The starting design is a 73-residue helical minibinder, modelled against a type II toxin-antitoxin system PemK/MazF family toxin from Lactobacillaceae. All structures and outcomes here are computed, and none has been measured.

Target sequence: MNLNERINQKNNDLDAWNIHKKELAESCIKKIENNALRGKKYPSCGQIYLTELGENIGYEINAPHPALIISKNIYNKTGTVIVAPISSGKIRNHKHLLKCQYILSSQKYPHYLSKDSVVKLDQMRCISVNRLKEYRGRVNSDDMERIKKRIKFVLDID

Starting binder sequence: NSDDEPVSPEQLASFLNKLGLSPEDMDVVLMPKGAEPLAKVRAKIEERMPTSDLSAAQKRRLIRALDRIERAV

The binder rests mainly on its first two helices. In the first, Pro9 sits against the target loop from His111 to Ser114, and Glu10 hydrogen-bonds to that serine. Further along, binder Ala13, Ser14 and Asn17 meet the target strand from Glu134 to Arg136.

In the second helix, Pro23, Met26 and Asp27 gather around target Tyr135, while Glu24 and Asp27 form salt bridges with target Lys41 and Arg138, respectively. Binder Leu30 and Ile69 touch target His111, and binder Met31 lies against target Tyr109.

## Trial 1: Met31Leu

What happens when Met31Leu puts a branched side chain in the loop after the binder's second helix? Predicted binding is sharply reduced. Methionine rests against target Tyr109, whereas with leucine the model cannot place the binder reliably. Both are hydrophobic, so the difference may lie in methionine's longer, more flexible chain.

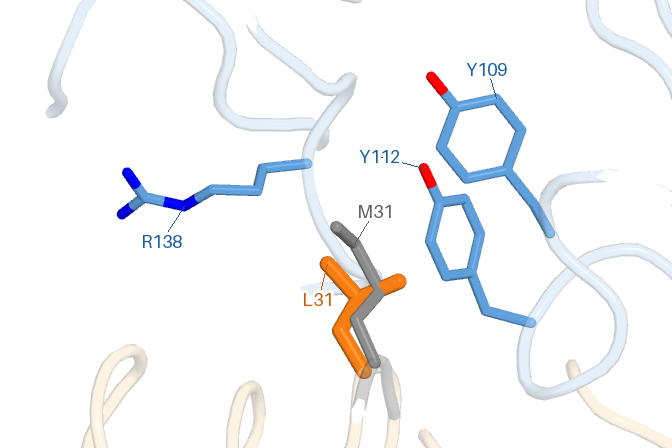
Met31Leu near target Tyr109, Tyr112 and Arg138, with the old side chain in gray, the new one in orange and target residues in blue. Here and below, any dashes link polar atoms that lie close in one sampled model; a bond that most other predictions lack is treated as absent in the text.

## Trial 2: Pro9Val

Can valine stand in for proline at the start of the binder's first helix? By the model, Pro9Val is far less likely to bind. Proline fits against target His111, Tyr112, Leu113 and Ser114, and the variant has no dependable bound position. Valine is similar in size, but lacks the ring that restrains the backbone and presumably matches this loop.

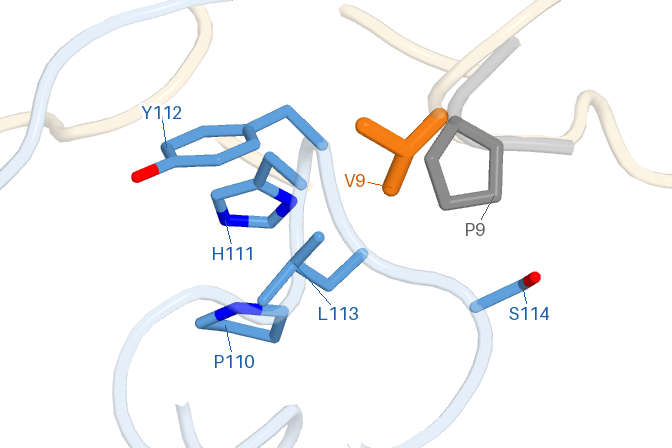
Pro9Val laid onto the earlier design's pose, beside target Pro110 to Ser114.

## Trial 3: Pro9Glu

How does a charged side chain fare in the same place? Pro9Glu is expected to reduce affinity greatly. Proline's snug contact with the target loop gives way to an uncertain docking. Glutamate is long and costly to remove from water, which probably makes it a poor occupant of a close-fitting spot.

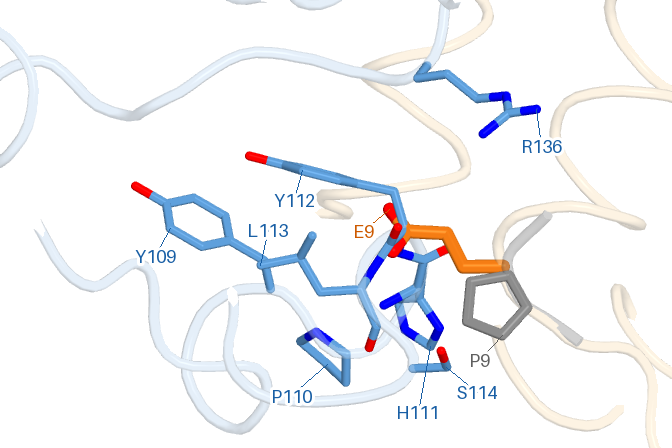
Pro9Glu laid onto the earlier design's pose, with target Tyr109 to Ser114 and Arg136.

## Trial 4: Asp27Glu

Does it matter if Asp27Glu lengthens an acid in the binder's second helix by one carbon? Predicted binding falls steeply. Aspartate hydrogen-bonds to target Tyr135, forms a salt bridge with Arg138 and nestles against both, while the glutamate variant finds no convincing pose. Since the charge is the same, the site seems to depend on exactly where that charge is held.

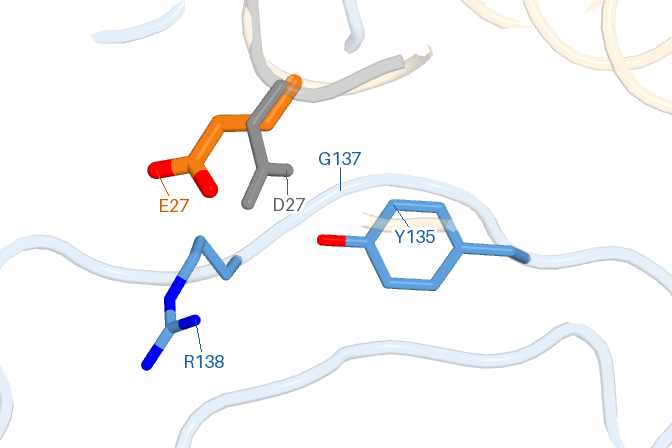
Asp27Glu laid onto the earlier design's pose, near target Tyr135, Gly137 and Arg138.

## Trial 5: Glu36Ala

What does Glu36Ala do in the binder's third helix? It is expected to enhance affinity, and it is carried forward into the best design so far. Neither side chain makes steady contact with the target, so the interface does not explain the gain. Alanine favors helices and might steady the binder's own fold.

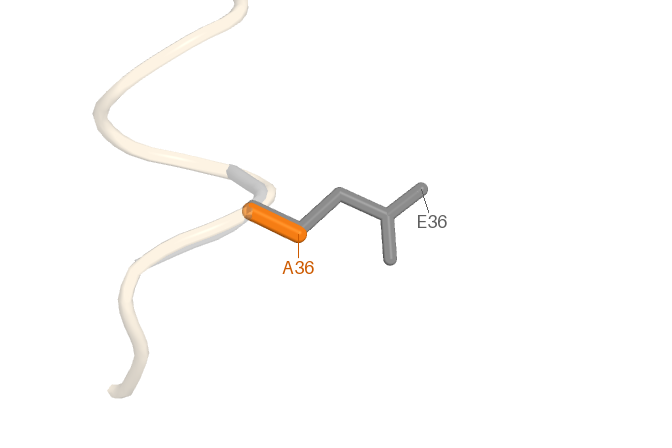
Glu36Ala, with no target residue close enough to be drawn.

## Trial 6: Leu30Met

What follows from Leu30Met, near the end of the binder's second helix? Predicted binding is essentially unchanged, and leucine stays. Methionine covers target His111 and Tyr112 just as leucine does. Elsewhere, binder Glu10 gains a hydrogen bond to the backbone of target Ser114, while binder Met31 leaves target Tyr109 and binder Ile69 leaves target His111. These shifts may offset one another.

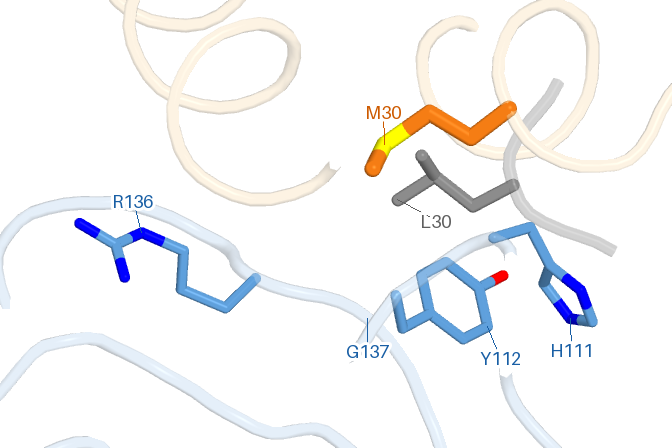
Leu30Met among target His111, Tyr112, Arg136 and Gly137.

## Trial 7: Leu12Val

How does the binder's first helix respond to the smaller side chain of Leu12Val? The variant is about as likely to bind, by the model, and is not kept. Leucine only grazes target His111, and valine has no lasting contact, so there is apparently little to lose. New contacts of binder Met31 with target Arg138 and binder Pro32 with target His111 bring no net benefit.

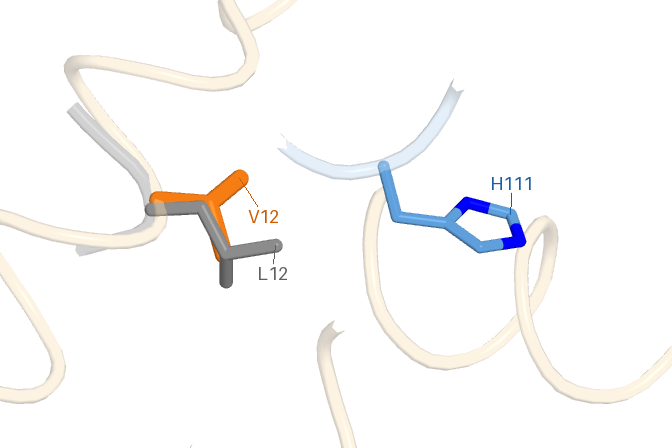
Leu12Val beside target His111.

## Trial 8: Leu30Trp

What comes of placing a large aromatic ring in the second helix with Leu30Trp? Expected affinity hardly moves, so leucine remains. Tryptophan keeps the contacts with target His111 and Tyr112, extends to Tyr135, Arg136 and Gly137, and adds a hydrogen bond from its backbone to His111. However, binder Met31 loses target Tyr109 and Tyr112, and binder Ile69 loses target His111. The ring seems to gain surface at its neighbors' expense.

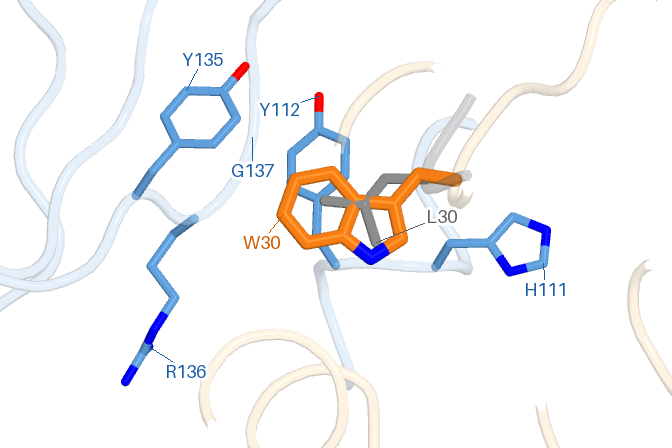
Leu30Trp with target His111, Tyr112, Tyr135, Arg136 and Gly137.

## Trial 9: Pro23Phe

And an aromatic ring at the beginning of that helix? Pro23Phe makes the design much less likely to bind, by the model. Proline lies against target Tyr135, but with phenylalanine no trustworthy complex emerges. Aromatic rings can pair well, yet this one may be too bulky, and it gives up proline's backbone restraint.

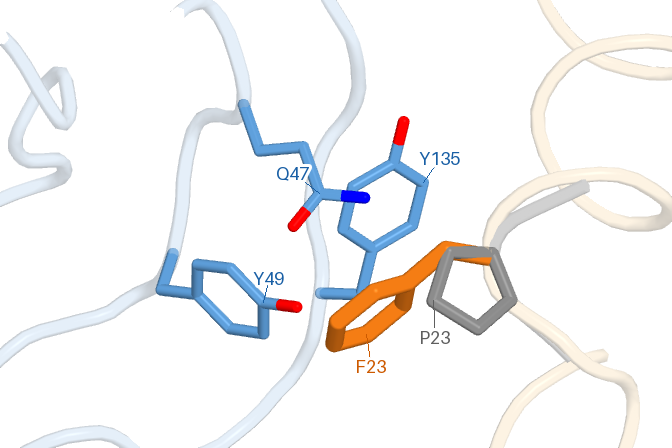
Pro23Phe laid onto the earlier design's pose, near target Gln47, Tyr49 and Tyr135.

## Trial 10: Asp27Ser

Would a small, neutral side chain serve in place of the binder's Asp27? Asp27Ser brings a large drop in predicted binding. Aspartate engages target Tyr135 and Arg138 together, and without it the binder's placement becomes uncertain. Serine can hydrogen-bond but cannot form a salt bridge. Taken with the glutamate result, this suggests that both charge and length matter.

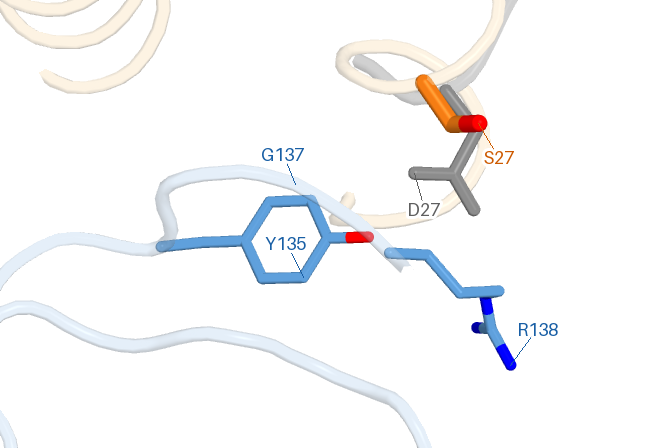
Asp27Ser laid onto the earlier design's pose, beside target Tyr135, Gly137 and Arg138.

## Trial 11: Pro9Ser

What does serine do at the start of the first helix? Pro9Ser is expected to reduce affinity. Serine still touches target Tyr112 and Leu113, and it hydrogen-bonds to the backbone of Pro110 and Leu113, but it loses proline's packing against His111 and Ser114. The new bonds apparently cannot replace the fit and rigidity of the ring, which valine and glutamate also lack.

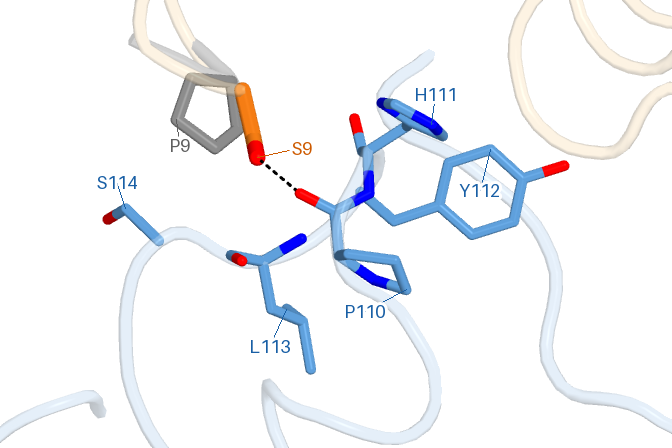
Pro9Ser against target Pro110 to Ser114.

## Trial 12: Met31Ile

How does Met31Ile play out in the loop after the second helix? Predicted binding is reduced. In the best design so far, methionine lies on target Tyr109 and Tyr112, whereas isoleucine merely brushes Arg138. The hydrogen bond from binder Ser14 to target Glu134 also disappears. As with leucine, a shorter, branched chain seems unable to follow methionine's path.

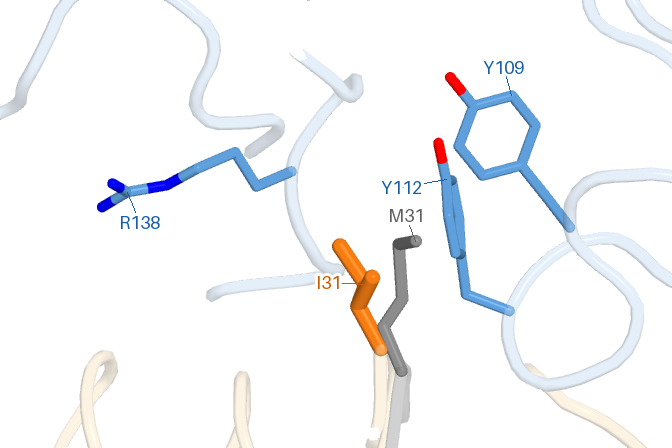
Met31Ile near target Tyr109, Tyr112 and Arg138.

## Trial 13: Glu47Lys

What is the effect of reversing a charge in the binder's third helix? With Glu47Lys, predicted binding is improved, and the substitution joins Glu36Ala in the best design so far. Neither glutamate nor lysine stays in touch with the target, leaving no direct explanation. A change in the binder's internal charge balance is one possibility.

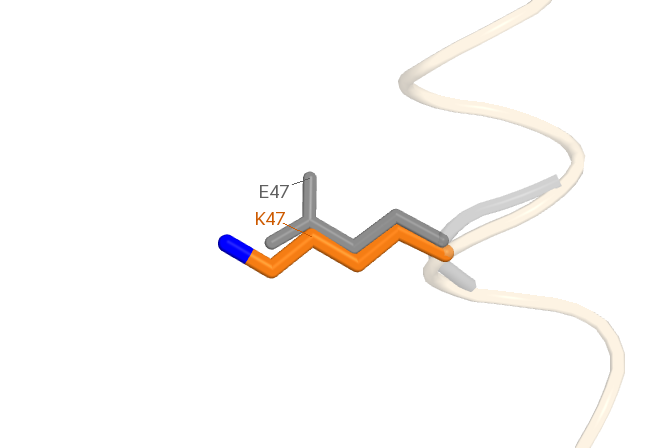
Glu47Lys, with no target residue near enough to appear.

## Trial 14: Pro23Gly

What if Pro23Gly removes the side chain at the head of the second helix? A severe loss of affinity is expected. Proline's contact with target Tyr135 is gone, and the model settles on no clear binding arrangement. Glycine offers little surface and loosens the backbone. With both a larger and a smaller residue faring poorly, proline's compact, rigid shape is probably what counts.

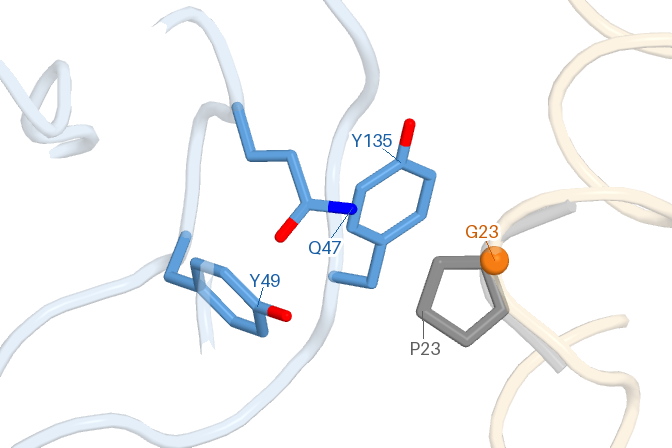
Pro23Gly near target Gln47, Tyr49 and Tyr135.

## Trial 15: Met26Ile

How does a methionine-to-isoleucine exchange go within the second helix? Met26Ile is more likely to bind, by the model, and becomes part of the best design so far. Both side chains press against target Tyr135, but the surroundings change. Binder Glu10 now packs against target Ser114 and hydrogen-bonds to its backbone, and binder Asp27 gains a hydrogen bond to target Tyr112. Binder Ala13 loses target Arg136, and binder Leu30 loses target His111. The stiffer isoleucine may seat the helices in a way that favors the polar contacts.

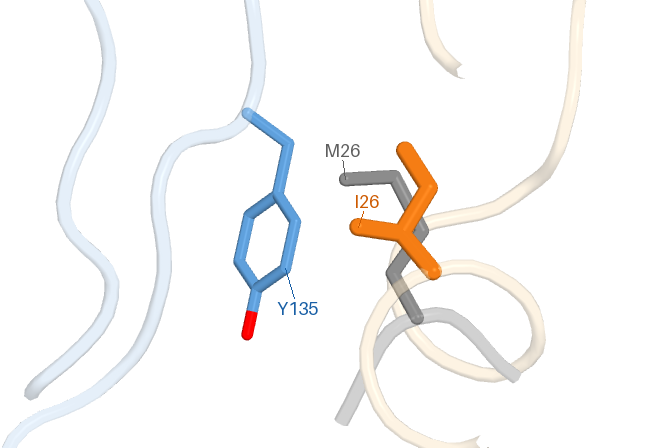
Met26Ile beside target Tyr135.

## Trial 16: Leu30Met

What does Leu30Met do now that the binder carries Ile26 and Lys47? Predicted binding again stays level, and the substitution is left out. Methionine preserves leucine's contact with target Tyr112, and its backbone adds a hydrogen bond to target His111. The position appears to accept several hydrophobic shapes without rewarding extra contacts.

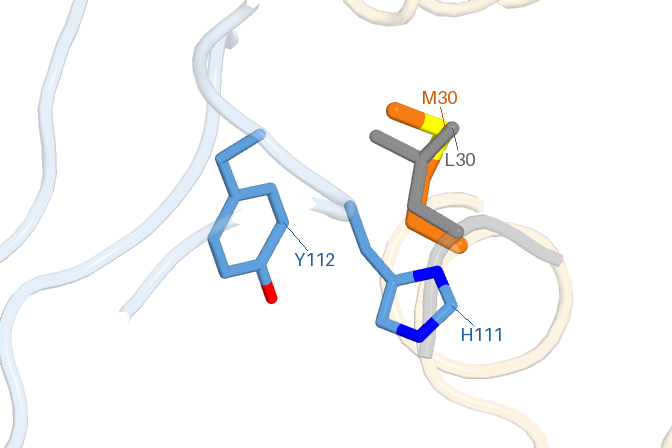
Leu30Met next to target His111 and Tyr112.

## Trial 17: Ser8Thr

Does the added methyl group of Ser8Thr matter just before the binder's first helix? It makes no real difference to expected affinity, and serine is retained. Serine has no steady contact with the target, and threonine only skims target Ser114. Such a glancing touch probably buries too little surface to count.

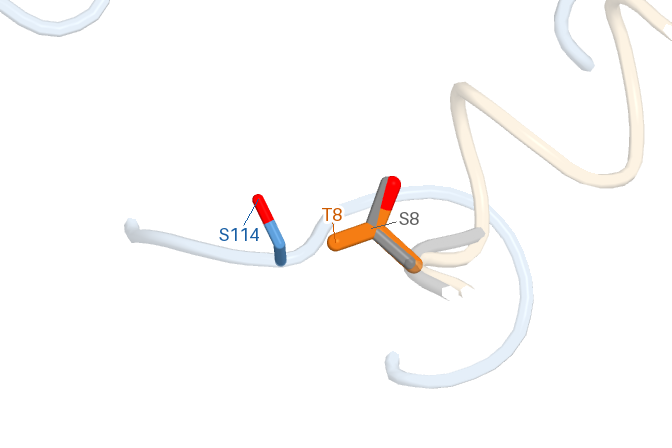
Ser8Thr near target Ser114.

## Trial 18: Met31Glu

What happens when Met31Glu brings an acid into the loop after the second helix? Predicted binding is greatly reduced. Methionine at this stage only lightly touches target His111 and Tyr112, while glutamate packs against Tyr112, so lost contact is not the explanation. Placing a charge against the ring may be costly. Since leucine and isoleucine also lower predicted binding, methionine may help shape the binder's own loop as well.

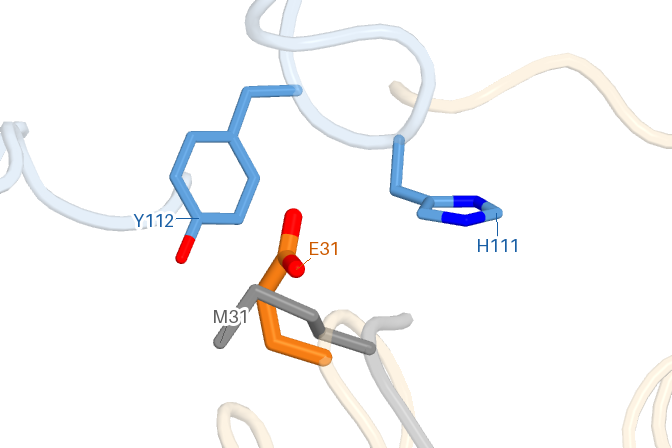
Met31Glu beside target His111 and Tyr112.

## Trial 19: Asp4Gly

What does Asp4Gly change in the binder's N-terminal tail? The variant is less likely to bind, by the model, so aspartate stays. Neither residue contacts the target consistently, and the cause is unclear. Added flexibility or the loss of a long-range charge attraction could contribute.

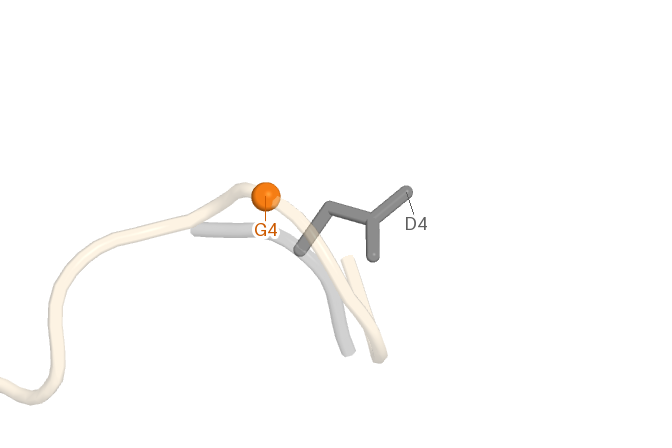
Asp4Gly, with the old binder laid onto the new pose and no target residue close enough to be drawn.

## The final design

The best design overall is the one from trial 15, carrying Met26Ile, Glu36Ala and Glu47Lys. Its predicted binding is greatly improved over the start, and its interface is modelled with confidence.

Final binder sequence: NSDDEPVSPEQLASFLNKLGLSPEDIDVVLMPKGAAPLAKVRAKIEKRMPTSDLSAAQKRRLIRALDRIERAV

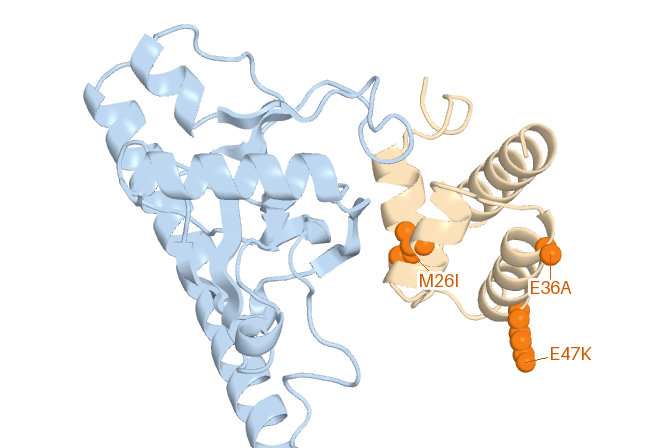
The whole final complex, with the target in pale blue, the binder in pale orange and the side chains that differ from the start as orange spheres.

## What this target wants

The predictions favor a binder that spans the target's His111 to Ser114 loop and the strand around Tyr135. At the loop, they favor the compact ring of binder Pro9, with Glu10 hydrogen-bonding beside it. Around target Tyr135, they favor proline at binder position 23, isoleucine over methionine at 26, and aspartate at 27, whose short acidic side chain links target Tyr112, Tyr135 and Arg138.

Binder Ser14 and Asn17 add hydrogen bonds to the target strand, and binder Glu24 pairs with target Lys41. These polar contacts persist in the final model, although, like those of Glu10, they are not tested by substitution.

Binder position 30 accepts leucine, methionine or tryptophan against target Tyr112, while position 31 prefers methionine to every alternative tried. The modest changes at peripheral positions 8 and 12 make little difference. Away from the interface, the model favors Ala36, Lys47 and keeping Asp4, for reasons the contacts do not reveal.

The predictions argue against replacing either interface proline, lengthening or neutralizing Asp27, and putting a branched or acidic side chain at position 31. They also caution against judging a substitution by its added contacts, since the shape and placement of a side chain appear to matter more on this surface.